The target is a peptidase M15C domain-containing protein.

Target sequence: MATSQNGWPALAADSTLLHTWVIQGKSGTTRIRMRGGSAGFLLAHCALWFDGKVEDLVEHVLDDWGYAYRPVRGYETTLSNHSSGTAIDLNATDHPLGAAGTFTPAECAAIRQRLNLYKGTIRWGGDYQGRKDSMHFEIDAPLAVAEKVARGLLDTPRGKRLLKANPGQRAVILS

Starting minibinder sequence: SKEAKAKLWAIAQKIMRENPGMDPQDVFLEAVKQFEAQYPGAMSRDELLDEQQAFMNEQFPPR

In silico complex, binder last:
């Protein structure tokens, strides 16, 4: 079974482990296909924060997306974390691969500070040492760790909002 | 609609032919931009998401 960079199993496009997360932002709803349960919840929780505090996710069509079975751009033998449904790109139109400085220093600081809430389970591509991927967020922990962190966030305001919009996902996270 | 899907895919295929080596994800995003400019509102966001998934599956078949 193939795995993506973060060790999560890659998924076929019709896998029942994928869920289209409904993310109700300030200016409208975006939908991002990701792994269901704890991994997708963490990424969606972060994305809902990003929408409210950094950039409106619905400003451009289809530049907020998740699951895609594909290699990493430029590394054709390495499966992207999008292949396991454990990565998202947010506002990719405004943050092209390899571009630096597309977020203000204040936005970068806010993102880094926010990632502390997720206790190391989410890695941001803007902090990559090599080629920057500033729109990219991905799970950087195994399921057991992601699950523990996700369970601690279910009853936060954004957690409640997400779970109301995504019926059944609370049960998946707690199972 | 079938006609809207065909127009979108035709745009994507044209961009791909004209830009060898362009990443398929970027091809489809540009195709959606051009499609929305020519046929505003002809496909919902959910329909476009489904077509994006289909396009990427064609370019990178799961193994």
């Amino acid at each position: 079974m193939a795995t993506s960079q973060n060790g999560w199993p890659a998924l076929a496009a019709d896998s029942t482990l994928l869920h289209t997360w409904v993310i109700q932002g300030k200016s409208g709803t975006t939908r991002i296909r990701m792994r269901g349960g704890s991994a997708g919840f963490l990424l969606a929780h972060c994305a809902l924060w990003f929408d409210g505090k950094v950039e409106d996710l619905v400003e451009h069509v289809l530049d907020d997306w998740g699951y895609a079975y594909r290699p990493v751009r430029g590394y054709e033998t390495t499966l992207s974390n999008h292949s396991s449904g454990t990565a998202i790109d947010l506002n990719a139109t405004d943050h092209p691969l390899g571009a630096a400085g597309t977020f203000t220093p204040a936005e970068c600081a806010a993102i880094r500070q926010r990632l502390n809430l997720y206790k190391g389970t989410i890695r941001w591509g803007g902090d990559y040492q090599g080629r920057k991927d500033s729109m990219h967020f991905e799970i950087d922990a195994p399921l057991a760790v992601a699950e523990k962190v996700a369970r601690g966030l279910l009853d936060t305001p954004r957690g409640k909002r997400l779970l109301k919009a995504n019926p059944g996902q609370r049960a998946v996270i707690l199972s | 609609s079938k006609e809207a899907k065909a127009k979108l895919w035709a745009i994507a295929q044209k961009i791909m032919r004209e830009n060898p080596g362009m990443d398929p994800q970027d091809v489809f995003l540009e195709a959606v931009k051009q499609f929305e400019a020519q046929y505003p509102g002809a496909m919902s966001r959910d329909e476009l998401l489904d077509e994006q998934q289909a396009f990427m599956n064609e370019q990178f078949p799961p193994r």

All structures and binding outcomes described here come from computation, not measurement.

What does F60S, in a loop near the binder's C-terminus, do to the starting design?

Prediction: The design ranks worse, so the starting sequence remains the parent. Serine replaces a large aromatic ring, but neither version has a reliable placement on the target, so contacts cannot explain the result.

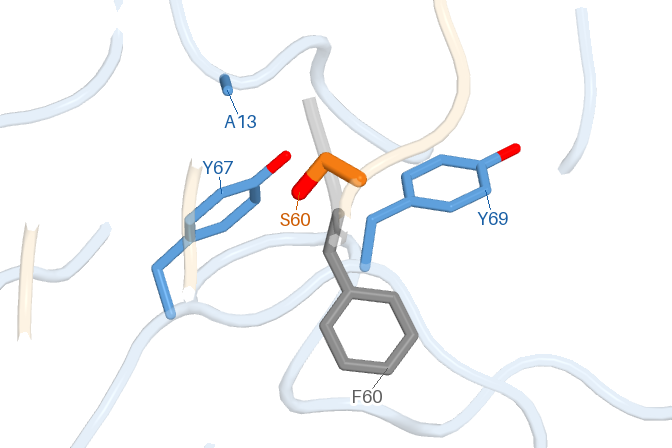
F60S near target A13, Y67 and Y69, with the old binder overlaid on the new pose, the old side chain gray, the new one orange and target residues blue. Each close-up shows one of several predicted models, with close polar atoms joined by dashes; the text goes by what most predictions agree on, which may be fewer bonds.

How does D23Q, in another binder loop, compare with the parent?

Prediction: Computed binding goes down. The substitution removes a negative charge, but with both poses uncertain, no lost partner can be identified.

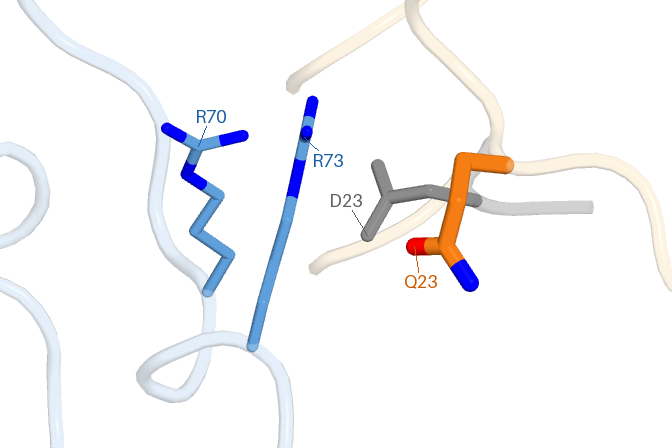
D23Q with target R70 and R73.

What happens with Q25W in the binder's second helix?

Prediction: It is predicted to be neutral and is not kept. Trading an amide for a bulky indole leaves the binder's position unresolved.

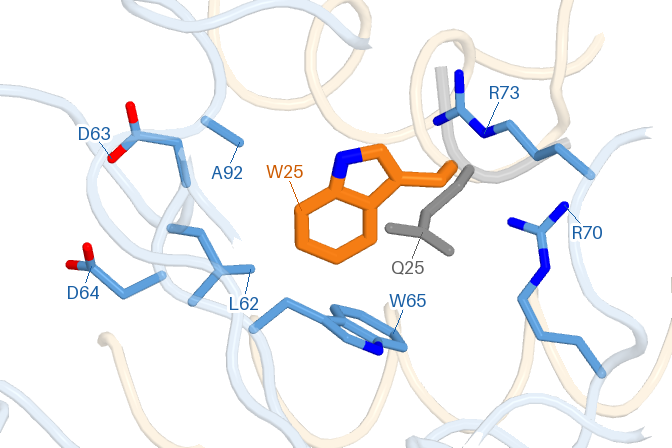
Q25W among target residues including W65, R70 and R73.

How does R45Q+L49E+F60Q, spanning the binder's third helix and terminal loop, fare?

Prediction: This design ranks worse. It gives up a positive charge and two hydrophobic side chains, but their effects cannot be separated, and there is no dependable pose to interpret.

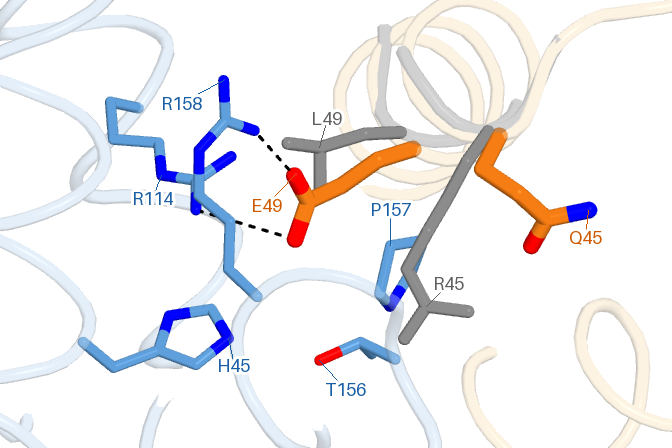
L49E and R45Q near target H45, R114 and R158, with the old binder overlaid on the new pose.

What follows from Q25F+L48K+L49M in the second and third helices?

Prediction: Computed binding is about the same, and the parent stays. A defined pose does emerge, with binder F25 against target W65, K48 against target V61 and L62, and M49 against target R31 and L62. Plausible contacts alone do not ensure a better rank.

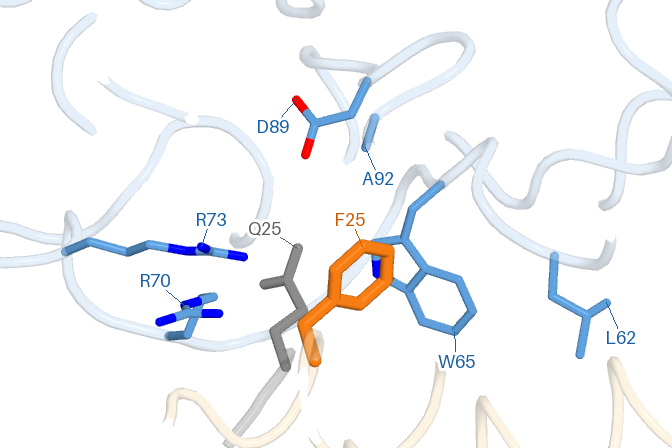
Q25F with target residues including L62, W65 and R70.

What is the effect of D26W in the second helix?

Prediction: The design ranks far better and becomes the parent. The aspartate version has no settled pose, whereas W26 rests against target W65, A92, T93 and P96. Its broad indole probably anchors the binder by covering a largely nonpolar patch that suits a small, charged side chain poorly.

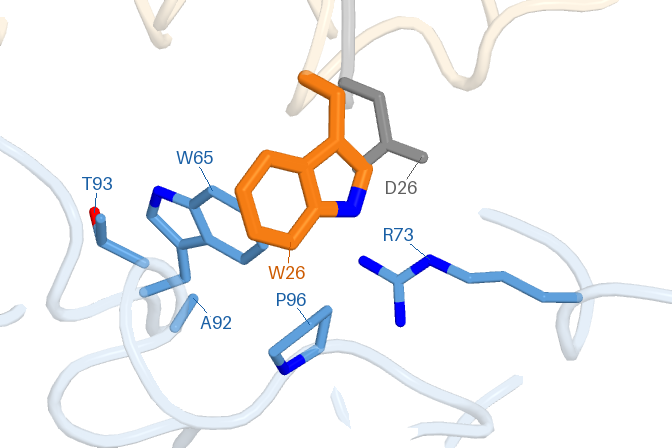
D26W with target W65, R73, A92, T93 and P96.

How does W26K change this new parent?

Prediction: Computed binding goes down sharply. The packing against target W65, A92, T93 and P96 gives way to an uncertain pose. Both aspartate and lysine fare poorly here, suggesting that the site rewards a broad hydrophobic face over either charge.

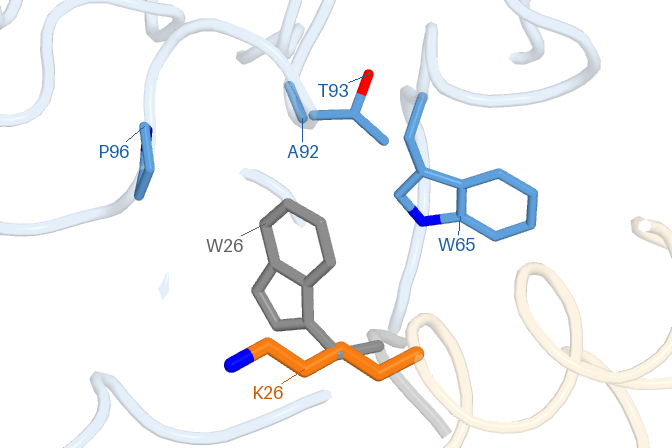
W26K with target W65, A92, T93 and P96.

What does F60K do in the terminal loop?

Prediction: It is predicted to be strongly deleterious. In the parent, F60 lies against target R70 and P71; with lysine, the binder cannot be placed reliably. Lysine lacks the flat ring and may also be repelled by the arginine.

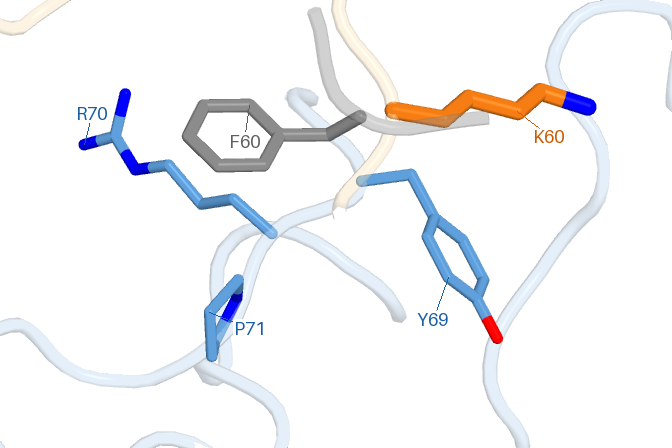
F60K with target Y69, R70 and P71.

Where does L29R+D46N+F60V rank?

Prediction: It ranks far worse. In the parent, second-helix L29 touches target D63, third-helix D46 forms a salt bridge with target R31, and F60 meets target R70 and P71. The new design has no trustworthy pose, and any of the substitutions could contribute.

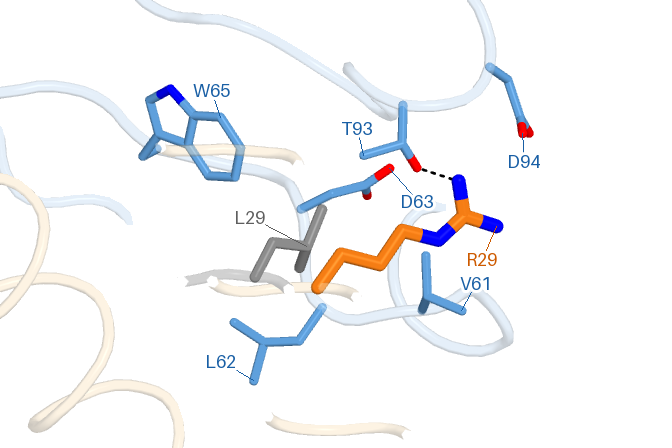
L29R with target residues including L62, D63 and W65.

What comes of L49I in the third helix?

Prediction: The rank is essentially unchanged, so leucine stays. Isoleucine keeps the contact with target L62 and adds target R31, consistent with tolerance for a similar hydrophobic shape. Gains elsewhere, including binder F60 against target Y69, may be offset as binder Q53 loses its hold on target R33 and Y67.

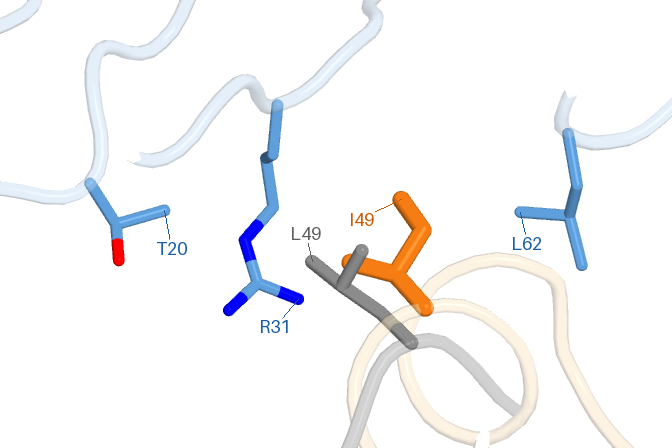
L49I with target T20, R31 and L62.

How does N57D, late in the third helix, affect the design?

Prediction: Computed binding goes up, and N57D joins D26W in the parent. Asparagine only grazes target A13, while aspartate packs against it and forms a salt bridge with target R33. Adding a complementary charge with little change in size is the likely benefit, though other contacts shift too, including a new hydrogen bond from binder R45 to target T30.

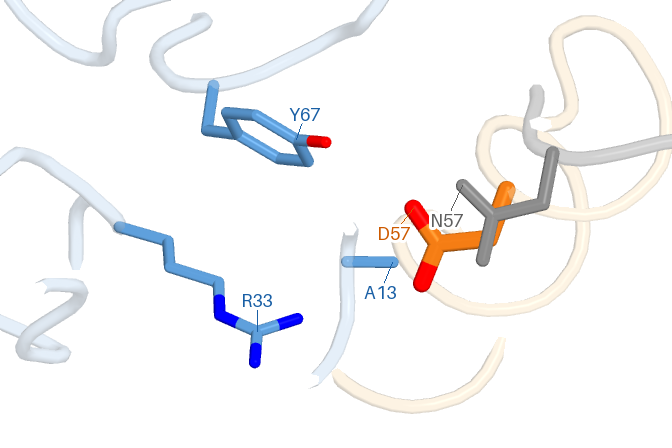
N57D with target A13, R33 and Y67.

What happens when F60D puts an aspartate in the terminal loop?

Prediction: The design ranks far worse. F60 in this parent spans target Y69, R70 and P71, but aspartate retains only Y69. Hydrogen bonds from binder Q25 to target R73 and from binder Q53 to the target Y67 backbone also disappear. A negative charge apparently cannot replace the ring's packing, even with an arginine nearby.

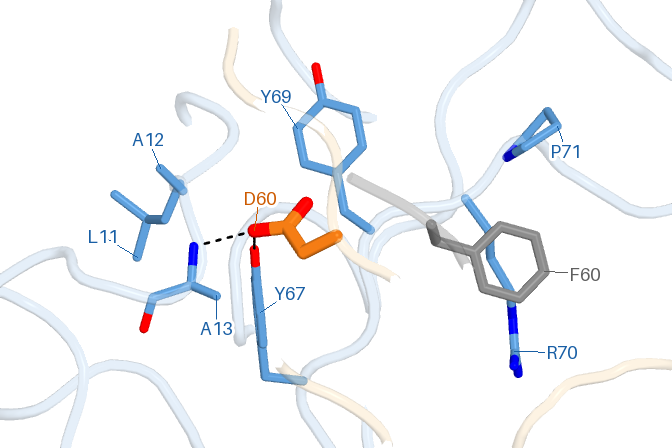
F60D with target residues including Y69, R70 and P71.

How does the third-helix substitution R45K fare?

Prediction: It is predicted to be deleterious. Arginine hydrogen-bonds to target T30 and leans on target L62, whereas lysine exchanges these for a hydrogen bond to the target T29 backbone. Since the charge is preserved, arginine's reach and flat guanidinium group probably matter.

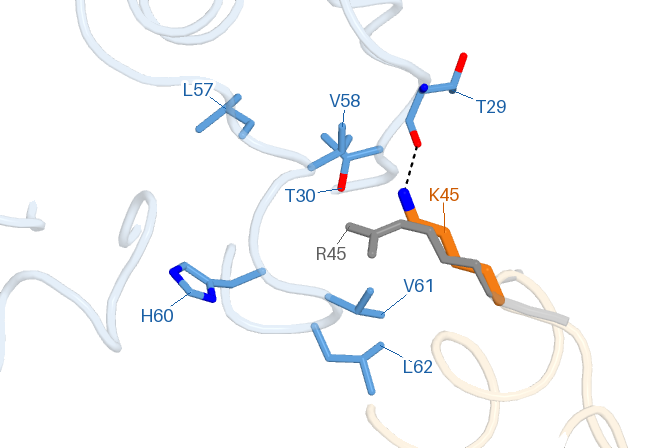
R45K with target residues including T29, T30 and L62.

What is the combined effect of D23E+D46T+F60I?

Prediction: Computed binding goes down steeply. Binder E23 keeps the salt bridge to target R73 but loses the one to R70. Binder T46 cannot form a salt bridge with target R31 and scarcely reaches it. Binder I60 keeps target Y69 but trades R70 and P71 for A13 and Y67. Both charge pairing and packing change, so no single cause can be assigned.

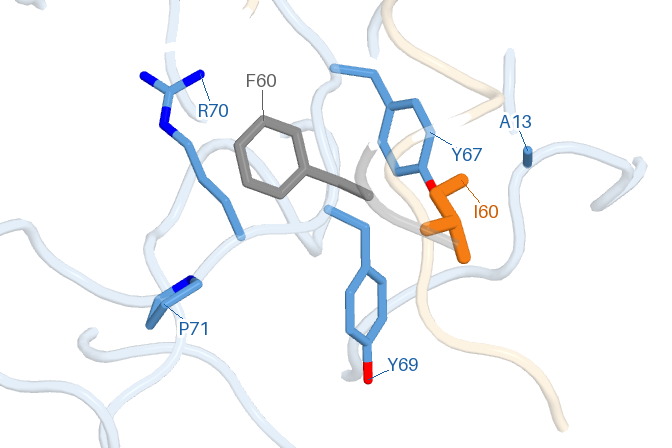
F60I with target A13, Y67, Y69, R70 and P71.

How does L49F+D57N+R63L compare with the parent?

Prediction: The combination is predicted to be neutral and is not carried forward. Binder position 57 loses its salt bridge to target R33, while F49 reaches target T20 and R31 as well as L62. The binder's last residue only brushes target Y69, before and after. The larger ring may compensate for the lost salt bridge, but L49F is not tested alone.

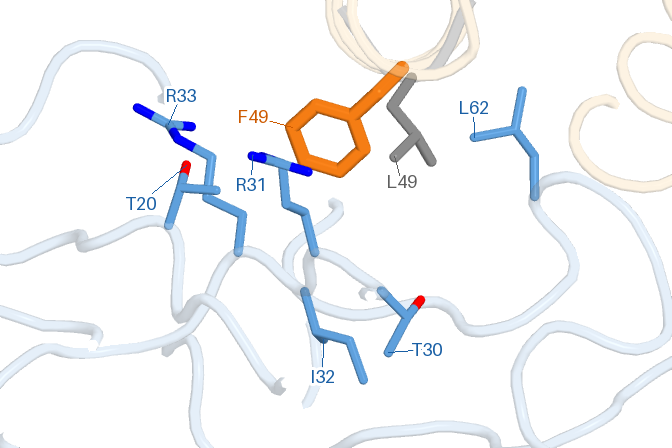
L49F with target residues including T20, R31 and L62.

What does F60M do in the terminal loop?

Prediction: It ranks far worse. Methionine touches target A68, Y69 and R70 but misses P71, and binder Q25 and Q53 again lose their hydrogen bonds to target R73 and the Y67 backbone. Hydrophobicity alone seems insufficient; a preference for a rigid aromatic ring fits every replacement tried here.

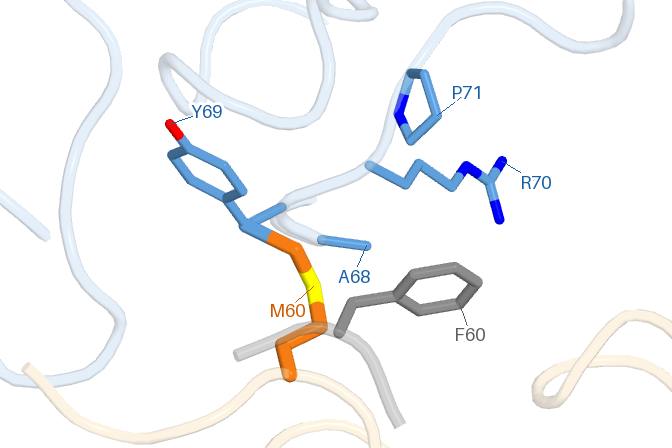
F60M with target A68, Y69, R70 and P71.

What results from K5T+Q38K+P62A, in the first helix, second helix and terminal loop?

Prediction: The design ranks better and becomes the parent. Binder positions 5 and 38 make no persistent target contact in either form, and binder A62 sits against target A12 and Y69 just as proline does. The contacts neither explain the gain nor single out a substitution.

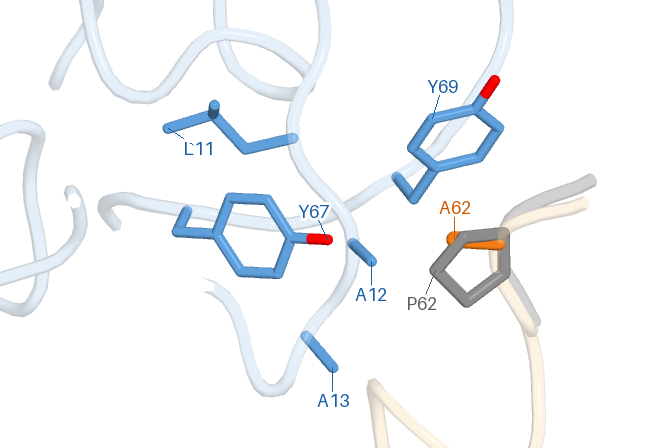
P62A with target residues including A12 and Y69.

The best design overall carries K5T+D26W+Q38K+N57D+P62A and ranks far better than the start, with a confidently modelled interface.

Final sequence: SKEATAKLWAIAQKIMRENPGMDPQWVFLEAVKQFEAKYPGAMSRDELLDEQQAFMDEQFPAR

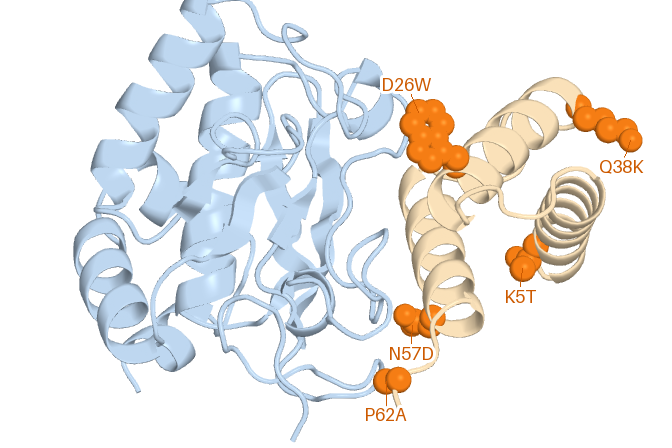
The final complex, with the target pale blue, the binder pale orange and side chains that differ from the start as orange spheres.

For this target, the predictions favor two aromatic anchors on the binder: W26 against target W65 and T93, and F60 against target Y69 and R70. Hydrophobic binder residues L29, L48 and L49 gather around target L62, with some freedom of shape at position 49.

Around that packing, the models favor acidic side chains facing the target's arginines: binder D23 with R70, D46 and D50 with R31, and D57 with R33. Binder R45 hydrogen-bonds to target T30 and the V58 backbone, while binder Q25, Q52 and Q53 add hydrogen bonds to target R70 and the L62 and Y67 backbones, respectively. The predictions argue against a charged residue at binder position 26, lysine in place of R45, and nonaromatic replacements for F60, even a hydrophobic one such as methionine.